Changing a nanobody against a bacterial STAS/SEC14 domain-containing protein

Target sequence: MTTVRVETEISFDKLLKAVEQLSQNDLEQLMNQVLALQARHKAPSLPKDESDLMLKISQGLPSETRKRLGKLVARRQEEKLTPEEHQELLRLTDLLEKSDAERMKHISELARIRGVSIEVLMEELGISQCAHA

Starting nanobody, numbered sequentially along the chain: EVQLVESGGGLVQAGGFLRLSCELRGSDVDKYAMAWFRQAPGKEREFVAGMNPYGGTTEFVKGRFTISRDNAKSTVYLQMSSLKPEDTAIYFCARGTRGWLGGLPDYYPYWGRGTQVTVSS

The predicted pose of the binder on its target:
């Protein structure tokens, strides 16, 4: 596929319409990037401890690592996993769980600082897909 | 080792009800993100419902499917109502991490083998 770069002005409404056309995977990637951008923009104006927590919360497992884990999970379900791939799956699963535990620690601390529940904070940050508690 | 066993699928008429079960072996159901996905032939797995360890739930099938859990039985349920032929799919249970990270299959390292749900018109 050939890509040509064109510089133009786009309205916010047109931007939203384009975002609606994204696949679920691309939409999740966009959401993560938006969260990181917000953290960078708000860091100078927040108390130091809150800005540090916001930056740490915006960090996650690298997307390439997540994609590799997903492929290994799919291969396990197809019963095609080699012994070497099984060991890699265990290691990447541990990395994912470790990464998520660190994010939840930072989320818990920020919730404490702001005096809100973890559920409320996760909704405010847009990192939960839960409709209600 | 974590294992997930789905059950409760079958053939049902449109408008009917089913309750799917997912027994979690080697793990507590209340400490991890739990989700149901479905996959129709030729399509990608899509998120159906999820429950995070902090009490939040998400249901993509507007008001027709409800996720719940029974901690004593280490089991997660999907209550399906008002079933339609387009709900026909293999339904999979998945366990994520201690947080609720999203609706993509990539966030879930542990999966069951799935249970078939077929809704006839």
């Amino acid at each position: 596929m050939t890509t040509v770069r064109v510089e133009t002005e786009i309205s916010f409404d047109k931007l939203l319409k384009a975002v609606e056309q994204l696949s679920q995977n691309d939409l999740e990637q966009l959401m993560n990037q938006v969260l990181a951008l917000q953290a960078r923009h708000k860091a100078p104006s927040l108390p130091k401890d809150e800005s540090d927590l916001m930056l740490k919360i915006s960090q996650g497992l690298p997307s390439e690592t997540r994609k590799r884990l997903g492929k290994l999970v799919a291969r396990r379900q197809e019963e095609k996993l080699t012994p070497e791939e099984h060991q890699e799956l265990l290691r990447l699963t541990d990395l994912l769980e470790k990464s998520d535990a660190e994010r939840m620690k930072h989320i818990s601390e920020l919730a404490r600082i702001r005096g809100v529940s973890i559920e409320v904070l996760m909704e405010e940050l847009g990192i939960s897909q839960c409709a209600h508690a | 080792e974590v294992q997930l066993v789905e059950s409760g699928g079958g053939l049902v008429q449109a408008g009917g009800f089913l309750r799917l079960s997912c027994e979690l072996r080697g793990s507590d159901v209340d400490k991890y993100a739990m989700a149901w996905f479905r996959q129709a032939p030729g399509k990608e797995r899509e998120f159906v419902a999820g429950m995070n360890p902090y009490g939040g739930t998400t249901e993509f099938v507007k008001g027709r499917f409800t996720i719940s859990r029974d901690n004593a039985k280490s089991t997660v349920y999907l209550q399906m109502s008002s079933l339609k032929p387009e709900d026909t799919a293999i339904y999979f249970c998945a366990r994520g991490t201690r947080g609720w990270l999203g609706g993509l299959p990539d966030y879930y390292p542990y999966w069951g083998r799935g249970t078939q749900v077929t809704v006839s018109s």

Nothing here has been tested in an assay: every structure and every effect on binding is a computed prediction.

1. Would D106N be a step backward for the starting binder, our first reference? Result: Yes, predicted binding worsens. The change removes a negative charge from CDR3 while keeping the side chain's size. Neither version can be placed reliably on the target, so contacts offer no explanation.

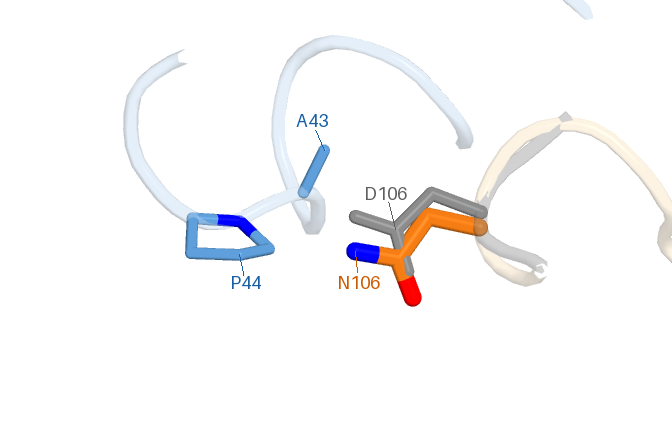
D106N near target A43 and P44, with the old binder laid onto the new pose; in close-ups the old side chain is gray, the new one orange and target residues blue. Dashes in these pictures mark polar contacts in a single prediction; the text follows the consensus of the predictions, so the two can differ.

2. Could Y107D, in CDR3, weaken the interaction with the target? Result: Unlikely; predicted binding stays similar. The new aspartate forms a salt bridge with target R66 but also lies near the like charge of target E28, and the two effects may offset each other. The starting binder remains the reference.

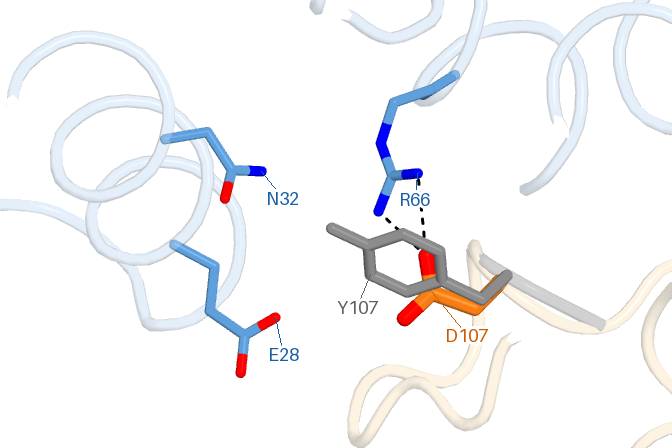
Y107D with target E28, N32 and R66.

3. Would the N52D variant outcompete the reference for the target? Result: No, it is predicted to lose. This adds a negative charge to CDR2, but the binder's position is uncertain before and after, leaving the cause open.

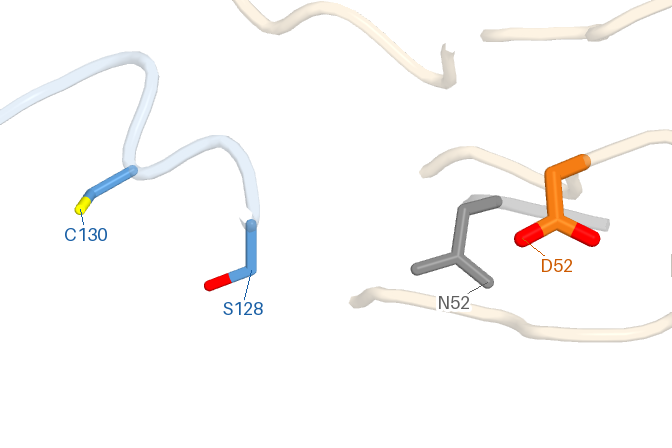
N52D with target S128 and C130.

4. Would L101E set the binder back? Result: Yes, modelled binding worsens. A hydrophobic CDR3 side chain gives way to a charged one that is costlier to bury, though there is no dependable pose to show whether that matters.

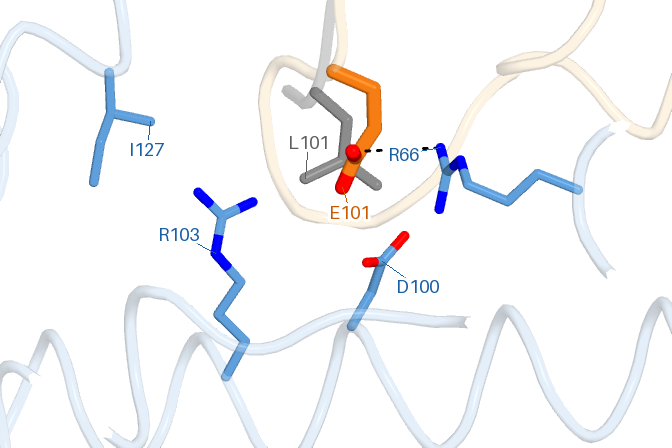
L101E with target R66, D100, R103 and I127.

5. Could G99R weaken the interaction? Result: Yes, it is expected to. A long, positive side chain replaces a flexible glycine in CDR3. The loop's shape may suffer, but neither complex is certain enough to tell.

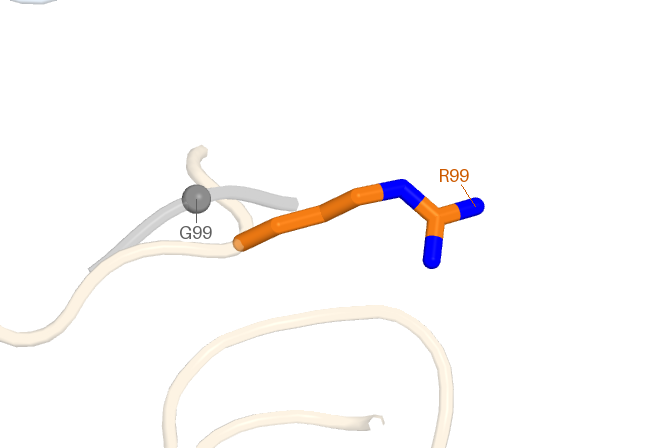
G99R, with the old binder laid onto the new pose and no target residue close enough to draw.

6. Would Y54T/D106L outcompete the reference? Result: No, the prediction is that it would lose. CDR2 gives up an aromatic ring while CDR3 trades a charge for a hydrophobic group. The binder still finds no clear placement, and the two effects cannot be separated.

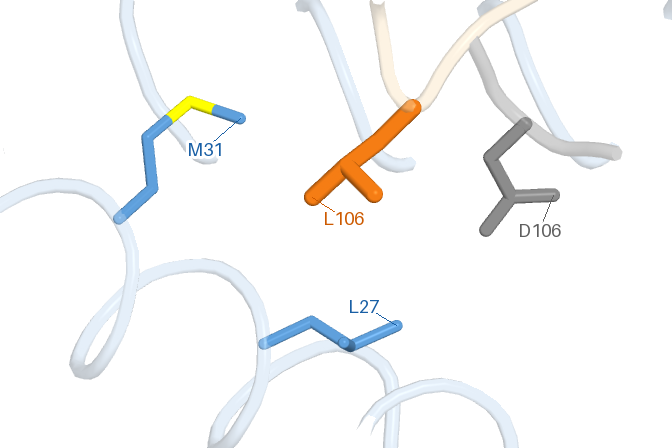
D106L near target L27 and M31, with the old binder laid onto the new pose.

7. Would P109S be a step backward? Result: Yes, computed binding worsens. Serine lacks the ring with which proline restrains the backbone, so CDR3 may become floppier, but no trustworthy contacts are available to support this.

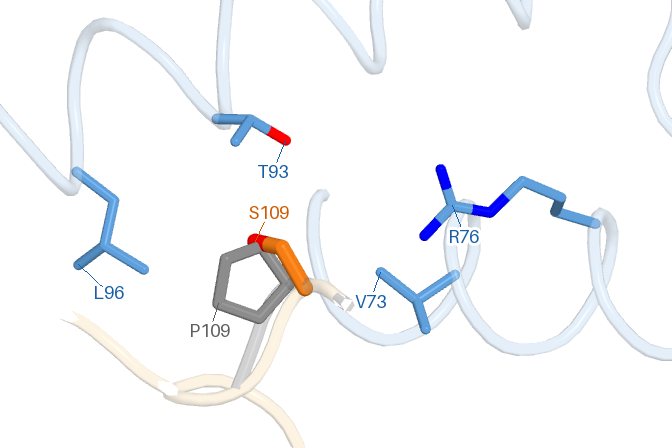
P109S with target V73, R76, T93 and L96.

8. Could G56Y, in CDR2, weaken the interaction? Result: Unlikely; it is predicted to strengthen it. The binder now takes a defined position, with the tyrosine resting against target E119, M122 and E123. A broad ring can cover methionine and the carbon stems of glutamates, plausibly providing an anchor that glycine cannot. G56Y becomes the reference.

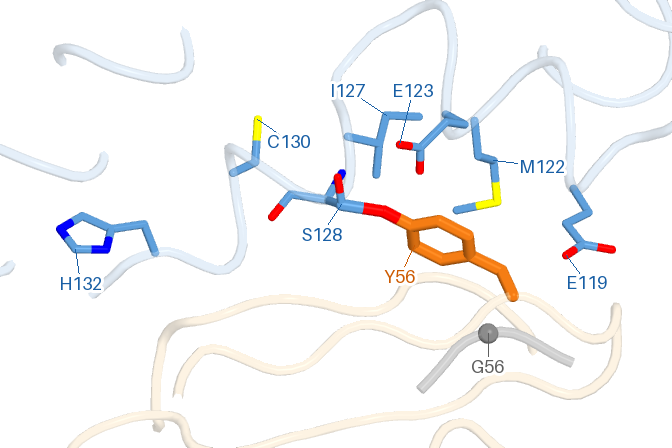
G56Y with target E119, M122, E123, I127 and nearby residues.

9. Would G99R, now added to G56Y, outcompete the reference? Result: No, it is predicted to lose by a wide margin. In the reference, the backbone of binder G99 hydrogen-bonds to target D100. Arginine might seem a natural partner for that aspartate, yet the binder loses its defined placement. This close backbone approach may leave little room for a side chain.

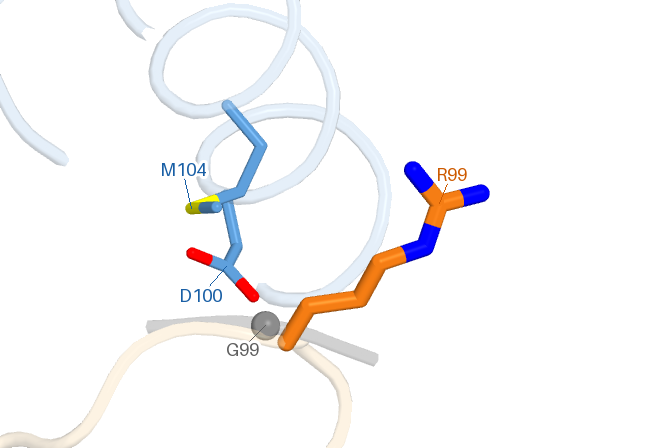
G99R laid onto the earlier design's pose, with target D100 and M104.

10. Would G103L/D106G be a step backward? Result: Yes, predicted binding worsens sharply. In the reference's CDR3, G103 only grazes target C130 and A131, while D106 lies against target R66 and forms a salt bridge with it. The variant has no reliable pose. Added bulk at 103, the missing side chain at 106 or altered loop flexibility could each be responsible.

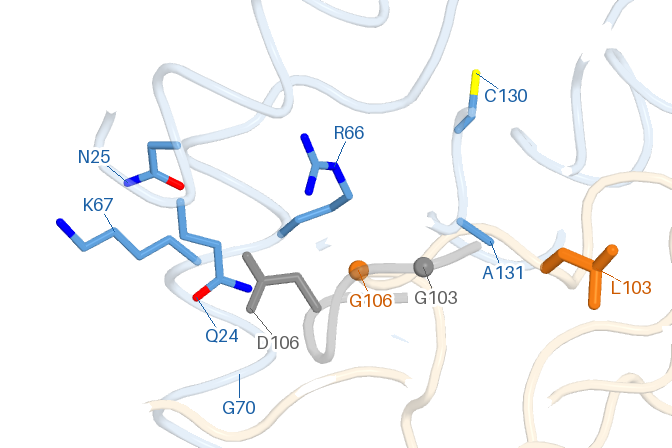
G103L/D106G laid onto the earlier design's pose, with target residues including R66, K67, C130 and A131.

11. Could G99P weaken the interaction? Result: Yes, and the predicted loss is large. Proline has no backbone NH to donate to target D100, and it restricts the bend of CDR3. The complex again becomes uncertain. Since arginine also fares badly, the position probably depends on glycine's small size or backbone freedom.

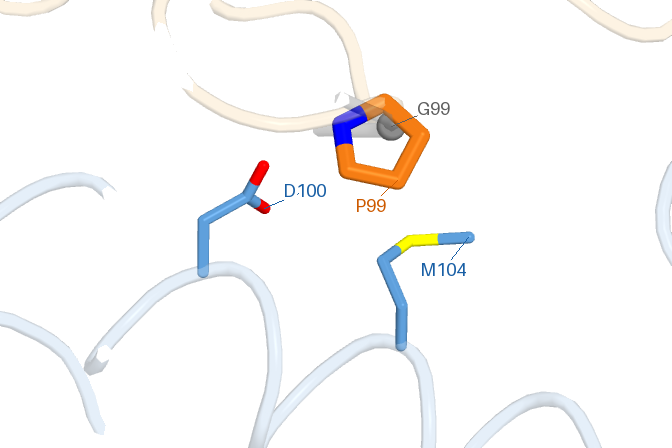
G99P laid onto the earlier design's pose, with target D100 and M104.

12. Would Y56H outcompete the reference? Result: No, it is expected to lose. The smaller, more polar ring in CDR2 keeps contact with target E119 but not M122 or E123, and binder D106 loses its salt bridge to target R66. Binder R45 gains a hydrogen bond to target Q77, which binder W111 also touches, but these apparently do not make up the difference.

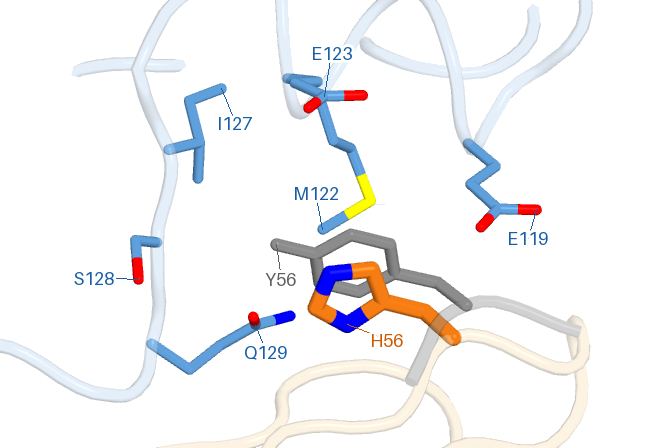
Y56H with target E119, M122, E123 and nearby residues.

13. Would Y107D, this time alongside G56Y, be a step backward? Result: No, it is a predicted step forward. Binder Y107 hydrogen-bonds to target E28 and leans against target R66. The aspartate trades these contacts for a salt bridge with R66, while binder D106 loses its own. Position 107 may be the better place for that charge once CDR2 is anchored, which could explain why the same change is neutral in design 2. G56Y/Y107D becomes the reference.

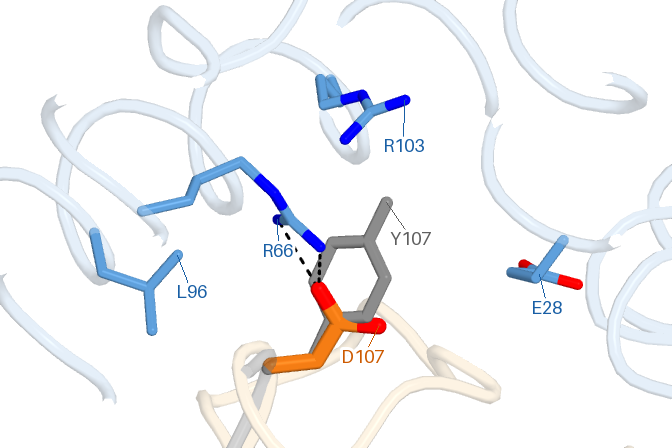
Y107D with target E28, R66, L96 and R103.

14. Could Y56S weaken the interaction? Result: Yes, it is predicted to weaken it greatly. In this reference, the CDR2 tyrosine covers target M122 and E123 and hydrogen-bonds to the backbone of target I127. Serine keeps a hydroxyl but makes no lasting contact, probably because it is too short. Binder Y110 also leaves target R76. New contacts, from binder R45 to target Q77 and from binder W111 to target V73 and Q77, do not appear to compensate.

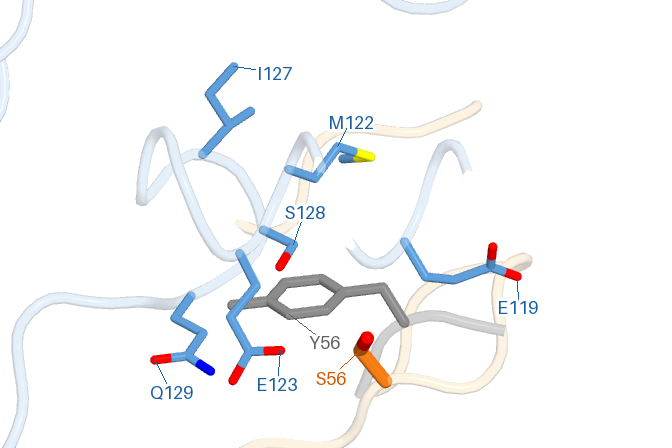
Y56S with target E119, M122, E123, I127 and nearby residues.

15. Would R98K/D106N, both in CDR3, outcompete the reference? Result: Yes, it is predicted to win by a wide margin. Lysine at 98 only brushes target E97, as arginine does. Binder D106 lightly touches target R66, K67, L69, G70 and L96, whereas N106 settles against R66. Elsewhere, binder Y56 gains packing with target I127, and binder W100 with target I57. Removing a charge beside binder D107 may help the loop seat itself, but neither change can take sole credit: D106N alone is tried only on the starting binder, where it fares worse. Both changes are kept.

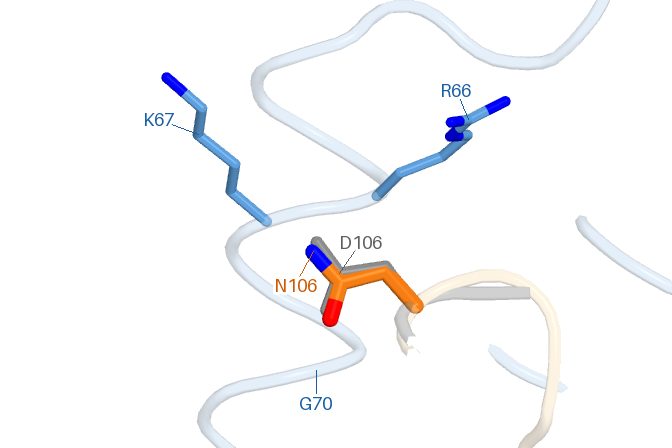
D106N with target R66, K67 and G70.

The best design overall is G56Y/R98K/D106N/Y107D, with a confidently modelled interface and far better predicted binding than the start.

Final sequence: EVQLVESGGGLVQAGGFLRLSCELRGSDVDKYAMAWFRQAPGKEREFVAGMNPYGYTTEFVKGRFTISRDNAKSTVYLQMSSLKPEDTAIYFCARGTKGWLGGLPNDYPYWGRGTQVTVSS

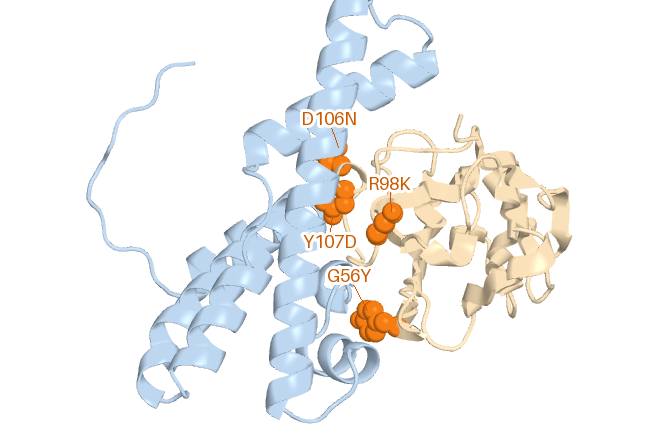
The final complex, with the target pale blue, the binder pale orange and the side chains that differ from the start as orange spheres.

What does this target want from a binder? The predictions favor a large aromatic side chain at binder position 56, where tyrosine spans target E119, M122, E123 and I127 and reaches the backbone of I127 with a hydrogen bond. Two other binder aromatics cover neighboring surface: Y54 meets target M104 and I118, and W100 lies against target I57, D100, R103, M104, I107 and I127. Neither of those is tested alone.

At target R66, the predictions favor an aspartate at binder 107, with a neutral asparagine at 106 in combination with lysine at 98. The modelled interface also includes a salt bridge from binder R95 to target E97 and a hydrogen bond from binder T97 to target D100. Binder P109 rests on target T93 and L96, and its backbone hydrogen-bonds to target R76.

The predictions argue against shrinking binder Y56, replacing binder G99 with a bulky or rigid residue, and making the G103L/D106G pair of changes. N52D, L101E, P109S and Y54T/D106L also look unfavorable, though only on the poorly placed starting binder. Such verdicts may shift with the background, as Y107D shows by improving predicted binding only once tyrosine occupies position 56.